The starting design is a 94-residue minibinder that lies across a mostly helical tetratricopeptide repeat-containing protein from Oxalobacteraceae. Its structures and every change in binding described here are computed from modelled interfaces, not measured.

Target: MTSIRSAARGAAILLCLAAADAAGAPPARDCGQLIRREPGGDYTDPTDRQGLPLVEQFHFTADVERLVRGASDTIGADLGYTLEHYPNHHRALAAMARLALRGKNSRPLGARYTVECYFDRALRLKPDDAKVHALFGGYLLALGQEPAALEQLREAARIEPENATAQYNLGLLHLKQKDYAAARASAERAYALGFPLLGLKNKLSALGHWQEPARP

Starting design: DELMEALSKFLDKYNEPFSAKQIIDILIDRFIEKAGKDSPDLRRTLFEFREKNLGKKYGDDTLFDKDDIKDIVKKRLKEDNKYLEEVLEFVVSD

In silico complex, binder last:
């Protein structure tokens, strides 16, 4: 299974299906137009969020988030409805990704789009939503798409350089890629920001790539 | 202890780093493989563990190293040492 075009190349070039054949640039997989819904909009914008409780009451309940059962329709349909109103709804994106991984199907039953499309739609709405990049990176990593995952985690850390979790995640991926200098740099940033888990530091130390920062 | 060593060897079979979801799914899949059936009670226990100790505490986007998971499990077992311990012993043993 090859990746579809996300930020870089998936859909435009790399998809092995050779979908590129039309006039001009190859068409991206159709992920639909972003149509402003009411209520709806940017999940991170307090004004747009004023209507969020109404959407969640009927389509994003605890049971939907936990993948137990749908509220108004199937789980995938309810998550899809939520994401059509709030395309960058962080918890709904996380739930949709989990549903796809559970079913081993990139387009869960009842969902209009693939998980990659839902992430594309979120980033078309708000390209600098660091949490969406982080969630997408986690999804891509679960699929074994490590270079694409690294690109997304790097973007999350670029957007929010003072986010300790973003730095820790990036460091773990650099370590997996055996880029020890980059892993150490990310680890130092994460720990300076107060990240509480020591697994990255411990692994770097065991490999001889960690040196305690100077004390004041 | 013997459980933490077994957990460590179990996690070595899978690619790091882990999301909270990946860890829970791995444990559930192993349970179903060994038991031959699904268990709603086990799913609830592992989901509550994920929510309390991984997701809510560290956020949905956090990735974990193997040592992170071991430390979290070790700390939790000191607090809730009965049913969760039995579940993990069943799942991570060969």
């Amino acid at each position: 299974m090859t990746s579809i075009r996300s930020a870089a190349r998936g859909a435009a070039i790399l998809l092995c299906l050779a979908a590129a054949d039309a006039a001009g640039a190859p068409p991206a997989r159709d992920c639909g137009q972003l149509i402003r819904r009411e209520p709806g909009g940017d999940y991170t914008d307090p004004t747009d969020r004023q209507g969020l409780p109404l959407v969640e009451q009927f389509h994003f309940t605890a049971d939907v988030e936990r993948l137990v059962r749908g509220a108004s329709d199937t789980i995938g349909a309810d998550l899809g409805y939520t994401l059509e109103h709030y395309p960058n709804h962080h918890r709904a994106l996380a739930a949709m990704a989990r549903l796809a991984l559970r079913g081993k199907n990139s387009r869960p039953l009842g969902a209009r789009y693939t998980v990659e499309c839902y992430f594309d739609r979120a980033l078309r709405l708000k390209p600098d939503d660091a949490k969406v990049h982080a969630l997408f990176g986690g999804y891509l990593l679960a699929l074994g798409q490590e270079p694409a995952a690294l690109e997304q985690l790097r973007e999350a850390a670029r957007i929010e350089p003072e986010n300790a979790t973003a730095q820790y995640n990036l460091g773990l991926l650099h370590l997996k890629q055996k880029d020890y200098a980059a892993a150490r740099a990310s680890a130092e940033r994460a720990y300076a920001l107060g990240f509480p888990l020591l697994g990255l530091k411990n692994k770097l130390s065991a490999l001889g790539h960690w040196q305690e920062p100077a004390r004041p | 202890d013997e459980l933490m060593e077994a957990l460590s060897k179990f996690l070595d079979k899978y690619n790091e780093p882990f999301s909270a979801k990946q860890i829970i799914d791995i444990l559930i899949d192993r349970f179903i493989e060994k038991a031959g059936k699904d268990s709603p009670d086990l799913r609830r226990t592992l989901f509550e563990f994920r929510e309390k100790n991984l997701g809510k505490k560290y956020g949905d986007d956090t990735l974990f190293d193997k040592d992170d998971i071991k430390d979290i499990v070790k700390k939790r077992l000191k607090e809730d040492n009965k049913y969760l311990e039995e579940v993990l012993e069943f799942v991570v043993s060969d």

The binder's loop from D60 to D65 runs past target K131, N169 and K203, while binder Y58, F64, D68 and I72 gather around target L197. In another loop, binder P17 rests against target L141 and L172.

Round 1 makes Y58→S/D68→Q. Binder Y58 packs against target P196 and L197; D68 touches target L197 and hydrogen-bonds to Y168 and the G199 backbone. For this variant, binding probably deteriorates sharply. No reliable pose emerges; lost ring packing or a disturbed hydrogen-bond geometry could be responsible.

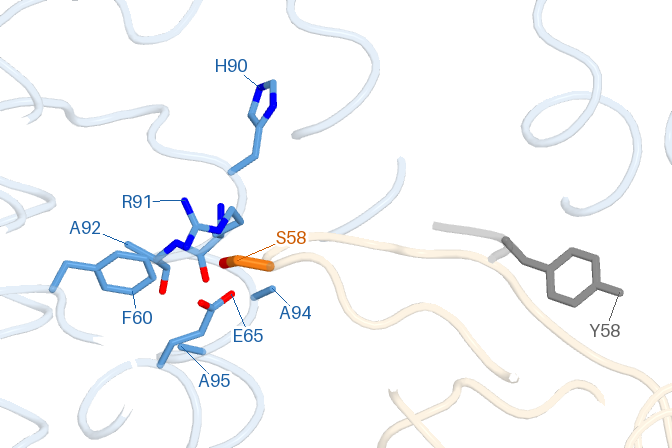
Y58→S on the earlier pose near target E65, H90 and A94, with the old side chain gray, the new one orange and target residues blue. These views use one predicted model apiece and draw its polar contacts as dashes; the text goes by what most predictions agree on, which may be fewer bonds.

Round 2 makes N15→D/D60→K/D68→S. Binder N15 grazes target K176, D60 sits near the like-charged target E65, and D68 holds its hydrogen bonds. Predicted binding is far down against the starting design. The model cannot place this variant with confidence, so any benefit of reversing the charge at 60 stays hidden.

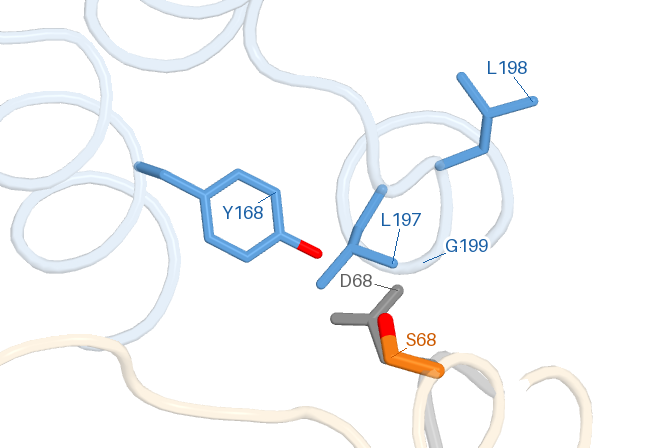
D68→S on the earlier pose, with target Y168, L197 and G199.

Round 3 makes D61→L/D65→G, replacing aspartates that form salt bridges with target K131 and K203, respectively. Here the binder's predicted affinity is about preserved. Binder L61 keeps the backbone hydrogen bond to target N169 and adds packing on L135, while G65 only brushes target L172. Hydrophobic contact may offset the lost charge pairs. The starting design stays in place.

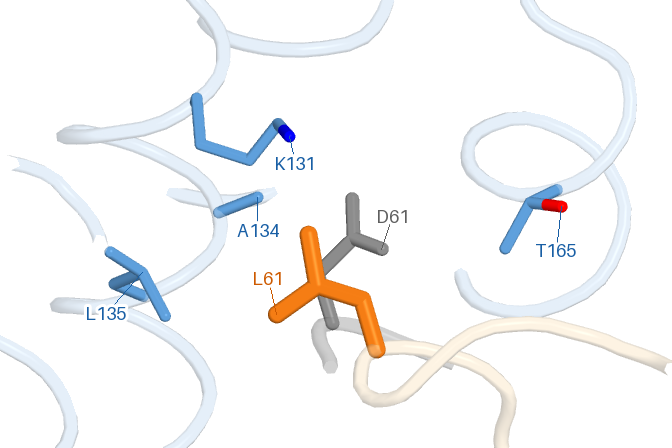
D61→L beside target K131, A134 and L135.

Round 4 makes D60→N/D65→H. Binder D60 lies near target E65, and D65 contacts target G199 and K203. Binding probably deteriorates a great deal. Binder N60 skims target K131 and L135, H65 packs on G199 and K203 without a salt bridge, and binder I72 leaves target L197. That salt bridge also went in round 3 with no net cost, so these contacts do not fully explain the drop.

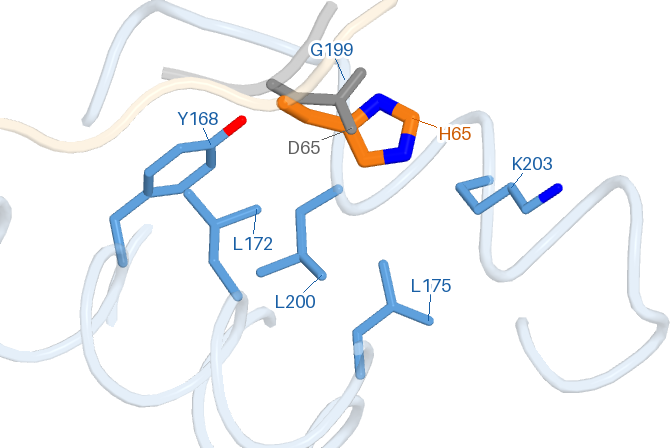
D65→H near target L172, G199 and K203.

Round 5 makes P17→L/D68→G. Binder P17 sits on target L141 and L172, and D68 links target Y168 and G199. Computed binding falls far below the starting design. The pose shifts, binder L17 meets target L172 and K176, and G68 has no lasting contact. Glycine lacks the hydrogen-bonding side chain, and losing proline may also loosen the loop.

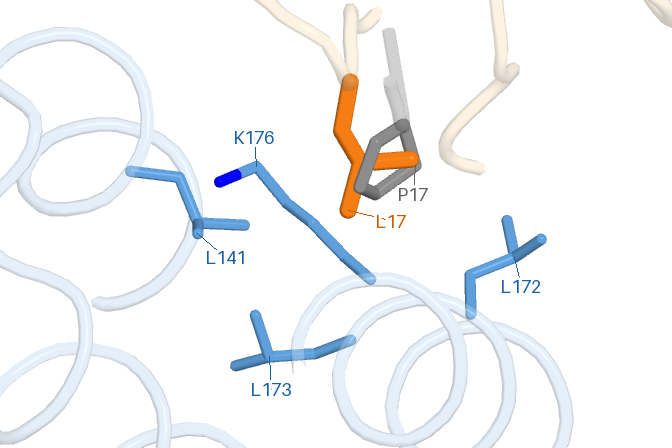
P17→L among target L141, L172 and K176.

Round 6 makes K21→E/F64→M. Binder K21 packs against target R98, and F64 against target L197. Expected affinity holds roughly steady. Both new side chains keep those partners, suggesting that methionine can supply the nonpolar surface of the ring. Binder E21 gains no salt bridge with R98, and the pair is not kept.

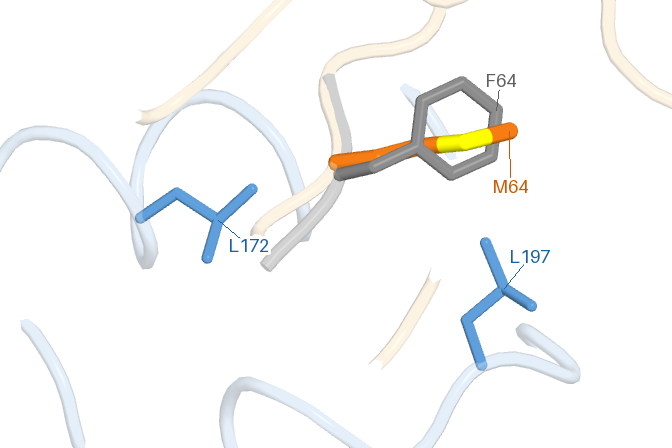
F64→M beside target L172 and L197.

Round 7 makes Y58→K/D68→N/I72→E, at positions that all touch target L197. Binding probably weakens severely, and no dependable pose is found. Charged side chains plausibly suit this leucine poorly, and asparagine gives up the aspartate's charge, but the effects cannot be separated.

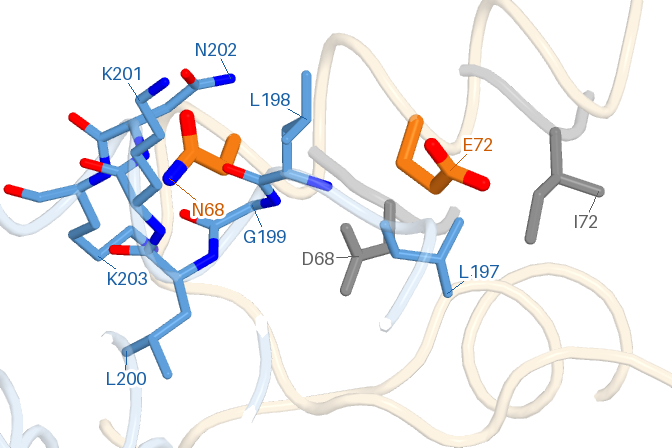
D68→N/I72→E on the earlier pose, near target L197, G199 and K203.

Round 8 makes K21→G/T62→S. Binder K21 lies against target R98, and T62 lightly touches target T165, N169 and F195. Predicted binding is up. Both smaller residues make only faint contact, but binder D25 now forms a salt bridge with target R98. Removing the lysine may free that arginine to pair with the aspartate, although neither substitution is tested alone. This becomes the best design so far.

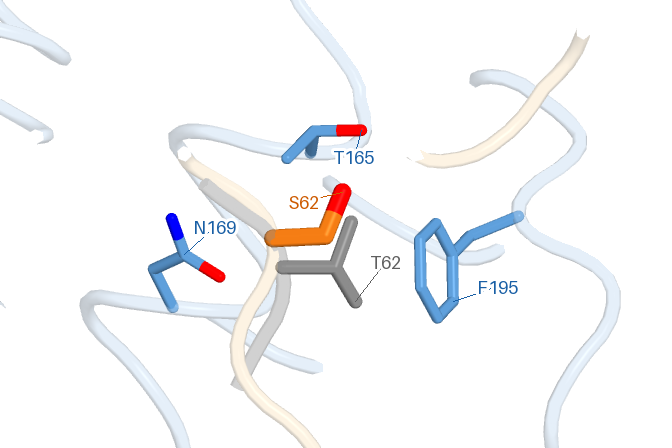
T62→S near target T165, N169 and F195.

Round 9 makes S8→D/D61→F. Binder S8 has no steady partner, while D61 pairs with target K131 and packs on L135. With these substitutions, modelled affinity slips. Binder F61 packs against target H90, K131, A134 and L135, and D8 stays out of contact. The salt bridge at 61 goes, as does one between binder E48 and target R66; the added packing apparently fails to cover the combined costs.

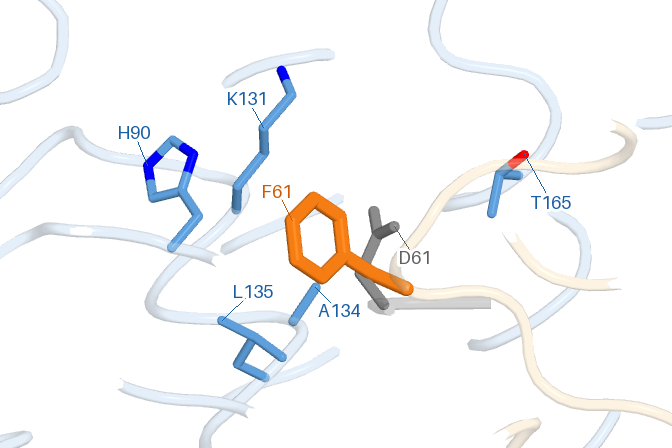
D61→F among target H90, K131, A134 and L135.

Round 10 makes D61→Q/F64→K, replacing the partners of target K131 and L197, respectively. Binding probably deteriorates markedly, and the pose becomes uncertain. Lysine puts a charge where phenylalanine and methionine offered a nonpolar surface, a plausible cause, though glutamine may contribute.

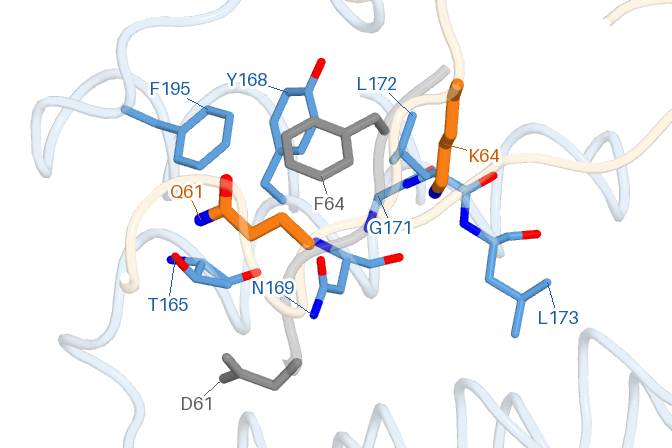
D61→Q/F64→K on the earlier pose, near target Y168, N169 and L172.

Round 11 makes R44→E/K57→F/D68→S. Binder R44 forms a salt bridge with target D63 and lies near V68 and R69; K57 grazes target T165 and P196; D68 bonds to target Y168 and G199. Predicted binding is far down against the best design so far, with no trustworthy placement. Glutamate could repel target D63, and serine may be too short to replace the aspartate.

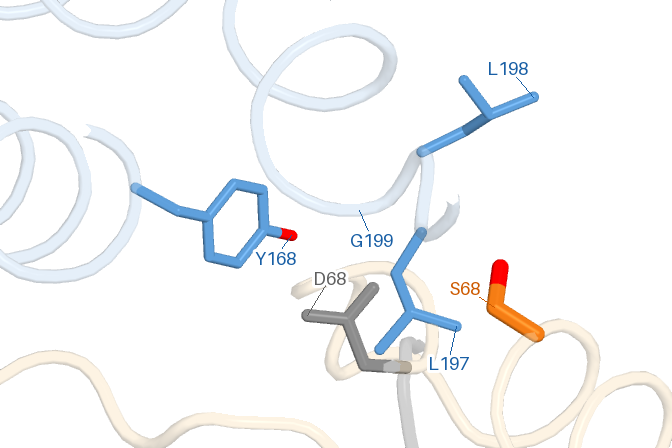
D68→S on the earlier pose, beside target Y168, L197 and G199.

Round 12 makes D25→N/R44→F/I72→R. Binder D25 and R44 pair with target R98 and D63, respectively, and I72 just reaches target L197. Computed affinity drops steeply. The model settles on no convincing pose, perhaps because the substitutions remove complementary charges while bringing a new charge toward a leucine.

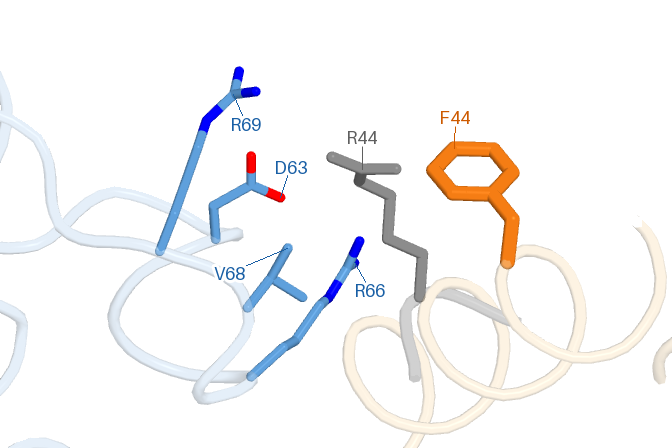
R44→F on the earlier pose, near target D63, R66, V68 and R69.

Round 13 makes E48→L/E51→S. Both binder glutamates form salt bridges with target R66, and E51 also sits near target E65. Binding probably persists about unchanged. Binder L48 only brushes R66, S51 loses steady contact, and binder F47 gains packing on target E65. The salt bridges may be worth little, or relief of the repulsion may balance their loss. The round 8 design stands.

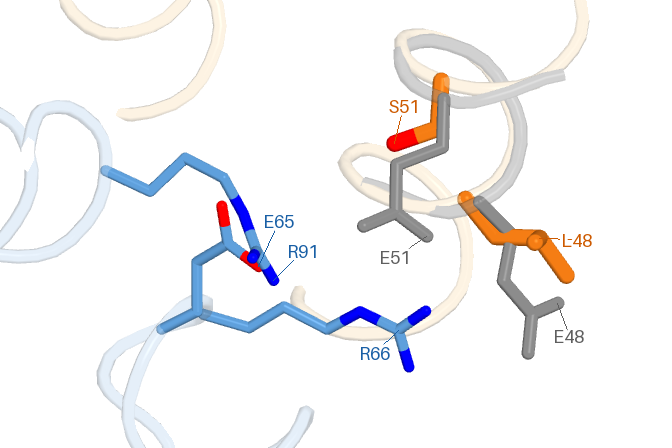
E48→L/E51→S near target E65, R66 and R91.

Round 14 makes R50→L/D61→F/F64→M. Binder R50 has no steady contact, D61 meets target K131 and L135, and F64 rests on target L197. Predicted binding is up against the best design so far, and all three are carried forward. Binder L50 stays out of contact, F61 packs on target H90, K131 and L135, and M64 keeps L197. Elsewhere, binder N15 gains a hydrogen bond to the target A142 backbone. Since F61 also appeared in round 9's decline and M64 in round 6's tie, the gain seems to depend on the combination or on L50, and the contacts do not settle which.

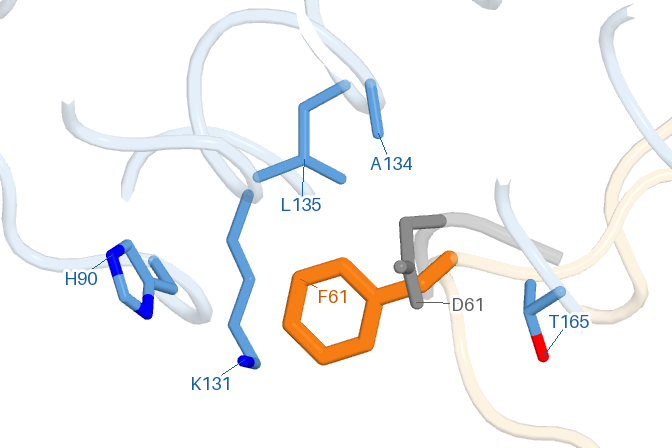
D61→F with target H90, K131, A134 and L135.

Round 15 makes D29→W/D68→L. Binder D29 packs on target R102, and D68 still bonds to target Y168 and G199. Modelled affinity falls a long way. The pose moves, neither new residue holds a contact, and binder P17 comes off target L172. Leucine might seem suited to nearby target L197, but it cannot make the aspartate's hydrogen bonds; the bulky tryptophan may also interfere.

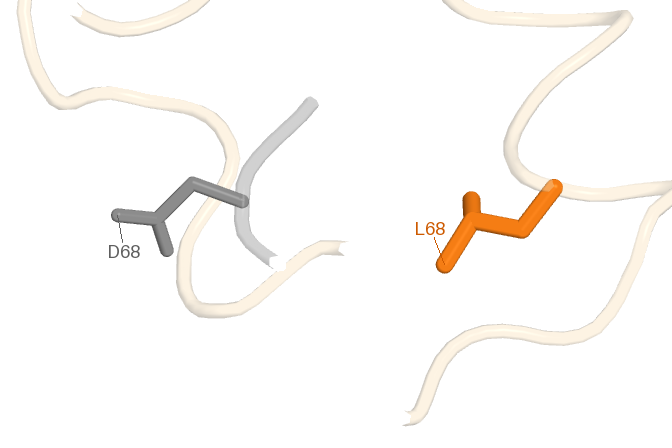
D68→L with the old binder laid onto the new pose, where no target residue is close enough to draw.

Round 16 makes Q22→E/S62→L/D67→T. Binder Q22 packs on target L101, S62 skims target T165, N169 and F195, and D67 grazes target G199 and K203. Binding probably stays about level. Binder L62 now packs on T165 and F195, and T67 on G199, while E22 loosens from L101. These small gains and losses may cancel, and none is kept.

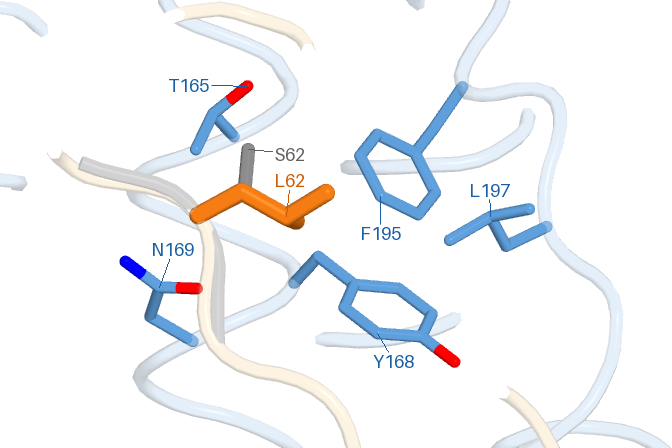
S62→L near target T165, N169 and F195.

Round 17 makes N15→L/R43→Y/L63→M. Binder N15 bonds to the target A142 backbone, R43 lies near the like-charged target R102, and L63 packs on target N169 and bonds to it through the backbone. Predicted binding is far down, and no credible pose remains. Losing the asparagine's hydrogen bond or altering the fit at 63 could outweigh any relief of repulsion.

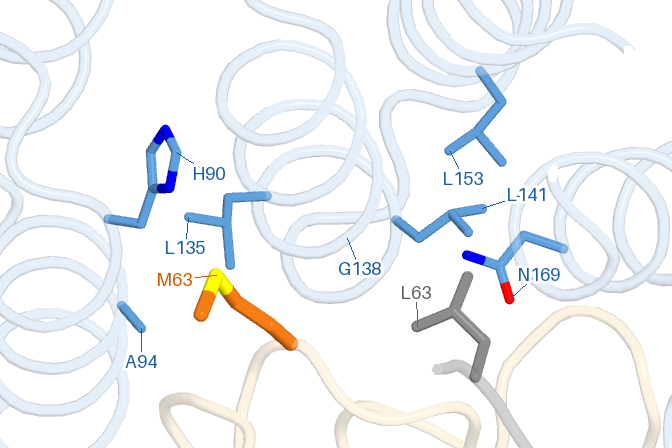
L63→M on the earlier pose, among target L135, L141 and N169.

The best design overall comes from round 14 and carries K21→G/R50→L/D61→F/T62→S/F64→M. It is predicted to bind far better than the start, with a confidently modelled interface.

Final design: DELMEALSKFLDKYNEPFSAGQIIDILIDRFIEKAGKDSPDLRRTLFEFLEKNLGKKYGDFSLMDKDDIKDIVKKRLKEDNKYLEEVLEFVVSD

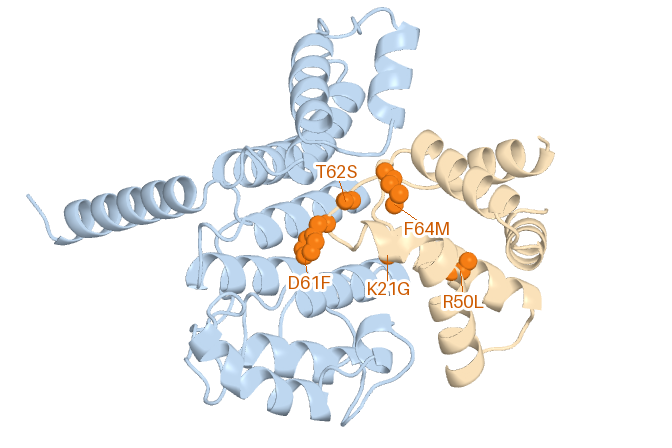
The whole final complex, with the target pale blue, the binder pale orange and side chains that differ from the start as orange spheres.

The predictions favor keeping aspartate at binder 68, bonded to target Y168 and the G199 backbone. Every variant replacing it fares far worse, although each carries other substitutions too. Around target L197 they favor tyrosine at binder 58, methionine or phenylalanine at 64 and isoleucine at 72, and disfavor variants that put charges there. The binder loop keeps its backbone bonds from 61 and 63 to target N169, with leucine at 63 and, in the right company, phenylalanine at 61 against target H90, K131 and L135.

Elsewhere, the favored design has binder N15 at target A142, P17 on target L141 and L172, a small residue at 21 with D25 paired to target R98, and R44 paired to target D63. The salt bridges to target R66 look more negotiable, as does binder 62. Added hydrophobic bulk is no dependable route to better predicted binding, particularly where it displaces a side chain that hydrogen-bonds to the target's backbone.